# Swapping side chains on a minibinder for a Sel1 repeat protein

The target is a Sel1 repeat family protein from Verrucomicrobiales.

Target sequence: MEERIIDLKNKAQEGDVHAQTYLGYIYEVGRGVSRQLRESVQWYCMAAESGNEYAIEALKVLESRKHLKKEQ

Starting binder: LPEAAREMFRIVFNQLSDEQALETARVTREVVRERRREEEESSSSSESSSQSVFKFFFRLYKRLSVLFKDEKIVKILRIFLSFLYFELNQ

All structures and binding effects here are predictions, not measurements, and may be mistaken.

## L81→A

Q: What does shortening a leucine in the binder's fourth helix do?

A: Predicted binding is stronger. Neither side chain keeps contact with the target, so the cause is unclear. Elsewhere, binder R6 and R10 gain contacts while A25, T28 and V32 lose some. This variant becomes the parent sequence, the base for further swaps.

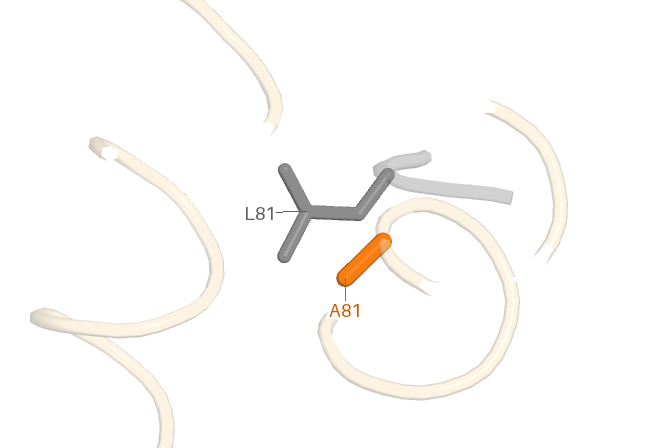
L81→A, with the old side chain gray and the new one orange; target residues, otherwise blue, are too distant to appear. These views use one predicted model apiece and draw its polar contacts as dashes; a bond that most other predictions lack is treated as absent in the text.

## R10→Y

Q: How does tyrosine compare with arginine in helix 1?

A: Predicted binding is about the same. Tyrosine still lies against target Q42 and W43 but gives up M46 and a salt bridge to E39. Removing a positive charge near target K9 may offset those losses. R10 stays.

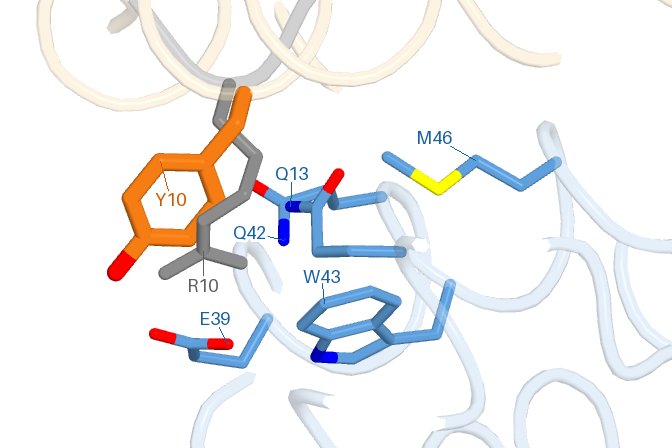
R10→Y beside target Q13, E39, Q42, W43 and M46.

## V32→S

Q: What if a valine in helix 2 becomes serine?

A: The variant is expected to be a much weaker binder. Valine rests against target A48, whereas the serine version cannot be placed reliably on the target. This spot probably needs nonpolar cover that a small hydroxyl group cannot supply.

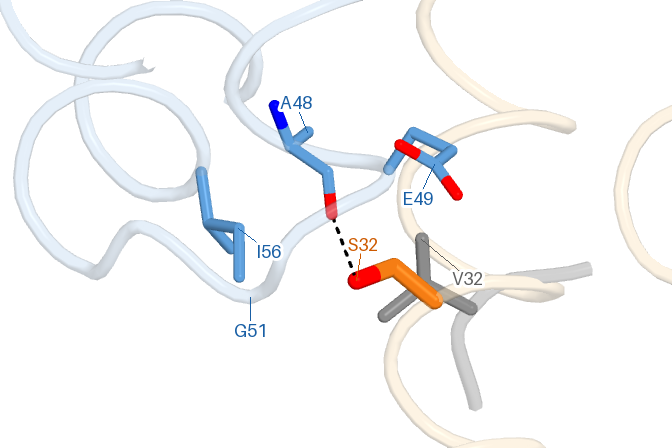
V32→S near target A48, E49, G51 and I56.

## A25→H

Q: How does histidine fare at position 25 of helix 2?

A: Predicted binding is far weaker. Alanine sits against target L59 and E63, and no dependable complex emerges with histidine. The ring is likely too large for the gap.

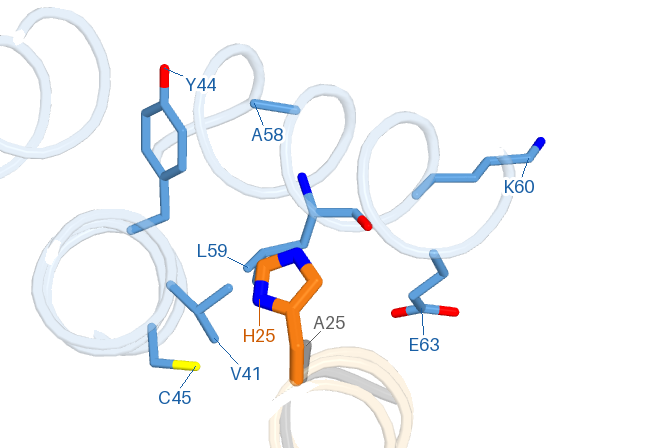
A25→H overlaid on the parent's pose, near target V41, C45, L59 and E63.

## E19→A/L22→M/R26→I

Q: What comes of these three swaps along helix 2?

A: Together they give much weaker predicted binding. Binder position 19 loses a faint contact with target K66, while I26 preserves the arginine's contacts with target E63. Methionine at 22 keeps target K66 but leaves L37 and L62. Lost hydrophobic contact may contribute, though no single swap can be blamed.

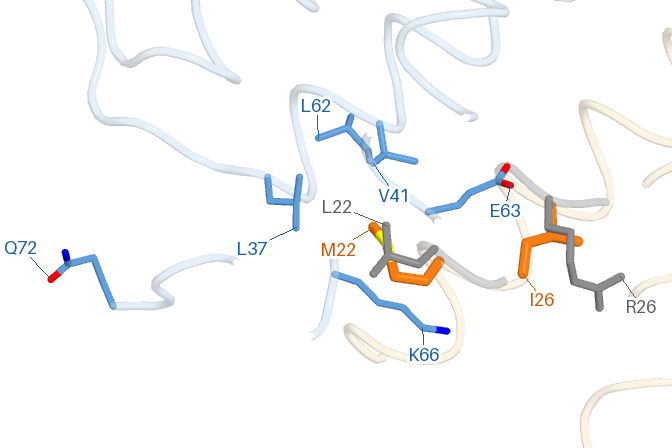
L22→M and R26→I with target L37, L62, E63 and K66.

## A21→R

Q: What happens with arginine at position 21 of helix 2?

A: A far weaker binder is expected. Alanine nestles against target R38, and the variant has no trustworthy bound arrangement. Crowding by the long side chain is a plausible cause, perhaps compounded by charge repulsion.

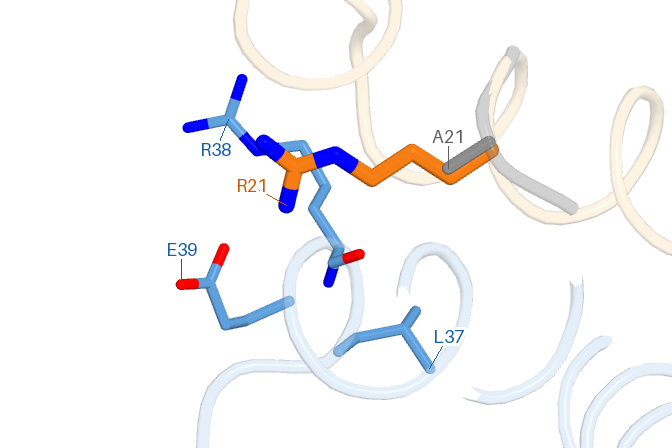
A21→R overlaid on the parent's pose, beside target L37, R38 and E39.

## L22→E

Q: What does a negative charge do at position 22 of helix 2?

A: Predicted binding drops sharply. Leucine touches target L37, L62 and K66, while glutamate keeps K66 and trades the others for L68. A carboxylate probably suits this leucine-rich patch poorly, even with a lysine nearby.

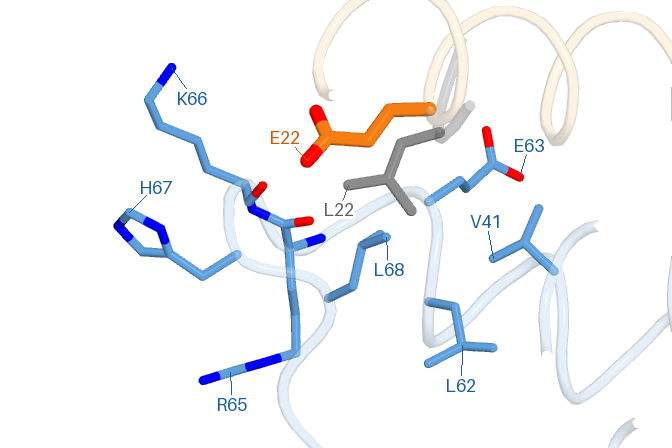
L22→E among target V41, L62, K66 and L68.

## R29→D

Q: What follows from reversing the charge at position 29 of helix 2?

A: Predicted binding is weaker. Arginine stretches across target I56, L59 and K60 and forms a salt bridge with E63. Aspartate reaches only K60, suggesting that both length and positive charge help here.

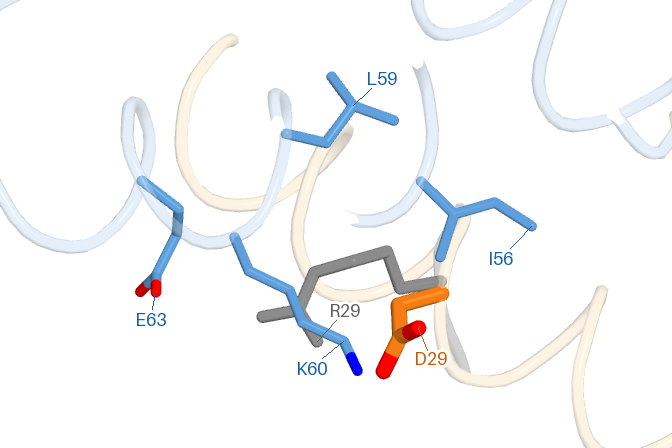
R29→D facing target I56, L59, K60 and E63.

## R6→Q

Q: How does glutamine compare with arginine at position 6 of helix 1?

A: It is expected to make a much weaker binder. Arginine hydrogen-bonds to the backbone of target Q13 and E14 and leans on Q13 and M46. With glutamine, the binder's placement becomes uncertain, possibly because the shorter, neutral side chain cannot reproduce that anchor.

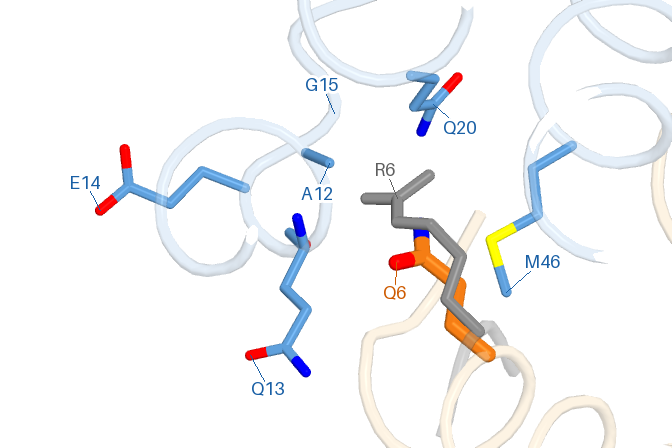
R6→Q near target Q13, E14, G15 and M46.

## A21→Q

Q: What about glutamine at position 21 of helix 2?

A: Predicted binding is much weaker. Where alanine fits against target R38, glutamine yields no convincing complex. Because glutamine is neutral, size looks like a better explanation than charge alone.

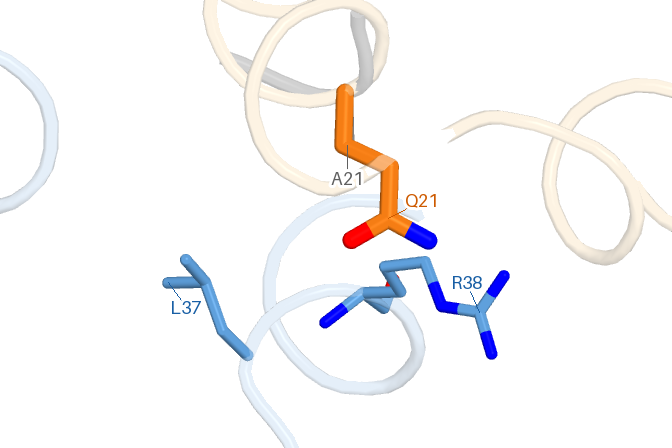
A21→Q overlaid on the parent's pose, beside target L37 and R38.

## A21→T

Q: And threonine at the same position?

A: Predicted binding is essentially unchanged. Threonine touches target V41 instead of R38, consistent with a space that accepts compact side chains. The parent sequence keeps alanine.

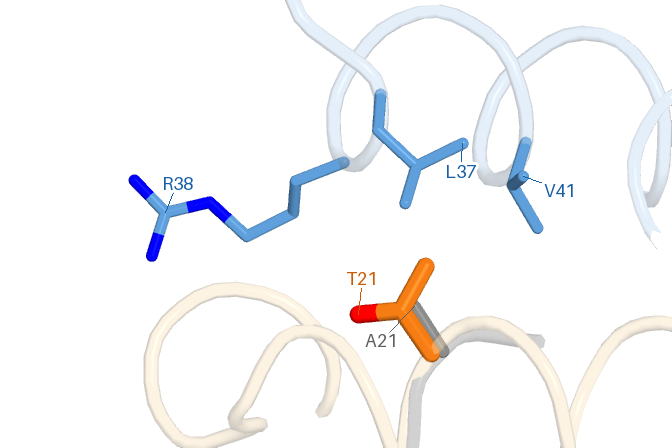
A21→T with target L37, R38 and V41.

## S52→R

Q: What if a serine in helix 3 becomes arginine?

A: The variant is expected to be a stronger binder, and it becomes the parent sequence. Both residues only graze target E49, so any charge attraction is conjecture. Binder S17 gains a backbone hydrogen bond to target R38. Binder L22 slips off target L37 and L62, so losing those contacts probably cannot by itself explain the earlier results at 22.

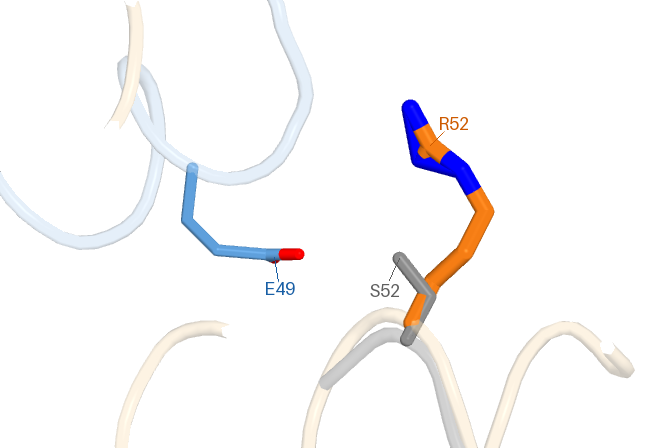
S52→R next to target E49.

## E7→D/R36→P/F56→N

Q: What does one swap in each of the first three helices do?

A: Predicted binding is far weaker. Binder D7 gains a hydrogen bond to target Q13, but proline loses the arginine's salt bridge to target E53 and hydrogen bond to the G51 backbone. Binder N56 merely brushes target E49, where phenylalanine rests against it. Proline may also distort helix 2, though the swaps' effects cannot be separated.

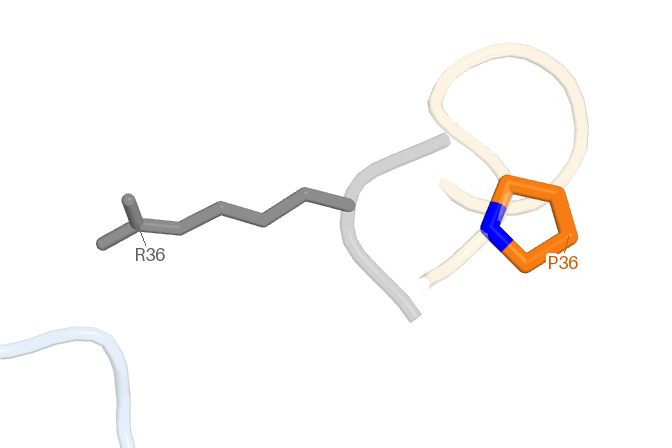
R36→P, with the parent overlaid on the variant's pose and no target residue near enough to draw.

## E7→R/F13→M/S42→T

Q: How do two swaps in helix 1 and one in a loop play out?

A: Predicted binding is stronger, and all three enter the parent sequence. Local contacts do not explain why. Methionine meets target R38, V41 and Q42 as phenylalanine does, binder position 7 still skims target Q13, and binder position 42 has no lasting contact. Elsewhere, binder E3 and R10 gain hydrogen bonds to target Q13, while salt bridges to target E39 and R38 disappear.

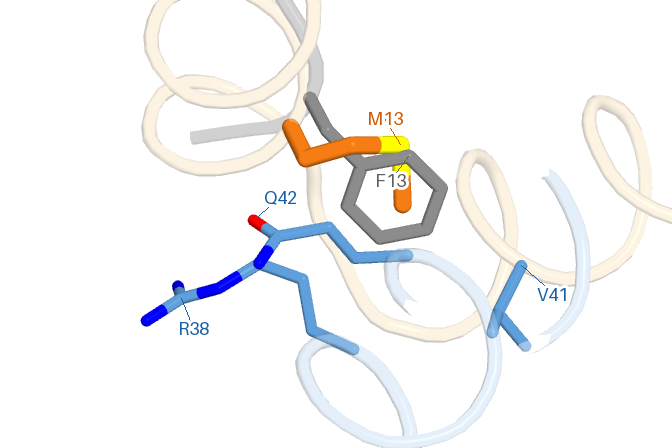
F13→M against target R38, V41 and Q42.

## E3→A

Q: What does trimming a glutamate early in helix 1 do?

A: Predicted binding holds about level. Contact with target E14 goes, but the backbone hydrogen bond to target Q13 survives, which may be why the side chain matters little. The swap is not kept.

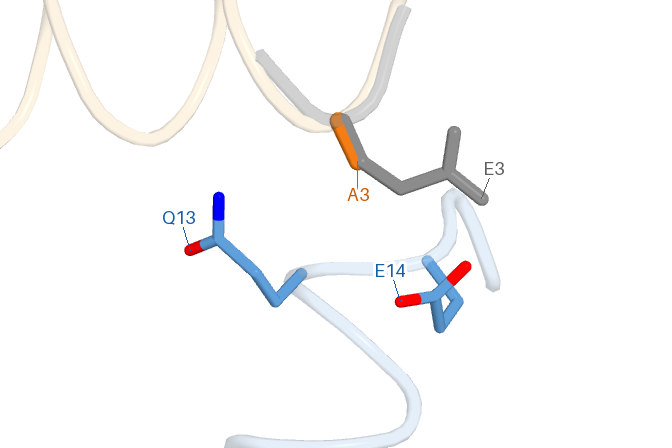
E3→A beside target Q13 and E14.

## F9→L/D18→E/R35→N

Q: What is the effect of these swaps across helices 1 and 2?

A: The variant is expected to bind about as well as the parent sequence, which stays in place. Binder L9 keeps target Q42 and M46 but loses C45, and binder E18 still meets target L37. Asparagine drops the arginine's salt bridge and hydrogen bond to target E49. A new contact there from binder V53 might partly compensate.

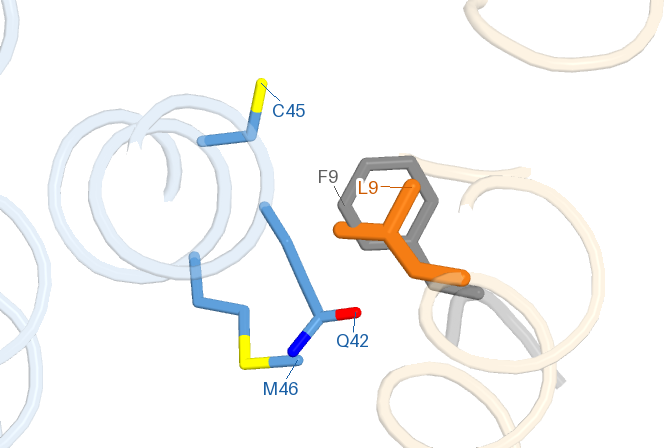
F9→L with target Q42, C45 and M46.

## The resulting design: E7→R/F13→M/S42→T/S52→R/L81→A

The best design overall carries these five swaps. It has a confidently modelled interface and is expected to be a much stronger binder than the starting sequence.

Final binder: LPEAARRMFRIVMNQLSDEQALETARVTREVVRERRREEEETSSSSESSSQRVFKFFFRLYKRLSVLFKDEKIVKILRIFASFLYFELNQ

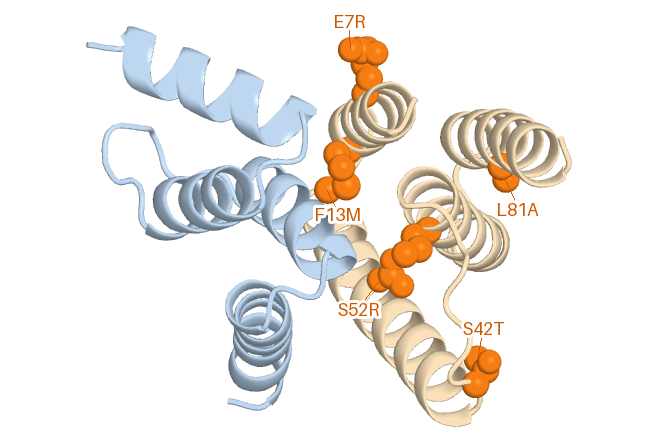
The final complex, with the target pale blue, the binder pale orange and the side chains that differ from the start as orange spheres.

## What this target wants

The predictions favor an interface carried by binder helices 1 and 2. In helix 1, they favor arginine at 6, reaching the backbone of target Q13 and E14. Binder positions 9, 10 and 13 cover the surface around target Q42 and appear to accept various sizeable side chains.

In helix 2, they favor compact residues at 21 and 25, nonpolar ones at 22 and 32, and arginine at 29 opposite target E63. Binder R36, paired with target E53, and binder F56, against target E49, seem worth keeping, although they are only changed together.

Away from the core contacts, the predictions prefer arginine at binder position 52 and alanine at 81, along with E7→R/F13→M/S42→T as a set. They argue against long or bulky side chains at 21 and 25, acidic ones at 22 and 29, serine at 32, glutamine at 6 and, less certainly, proline at 36.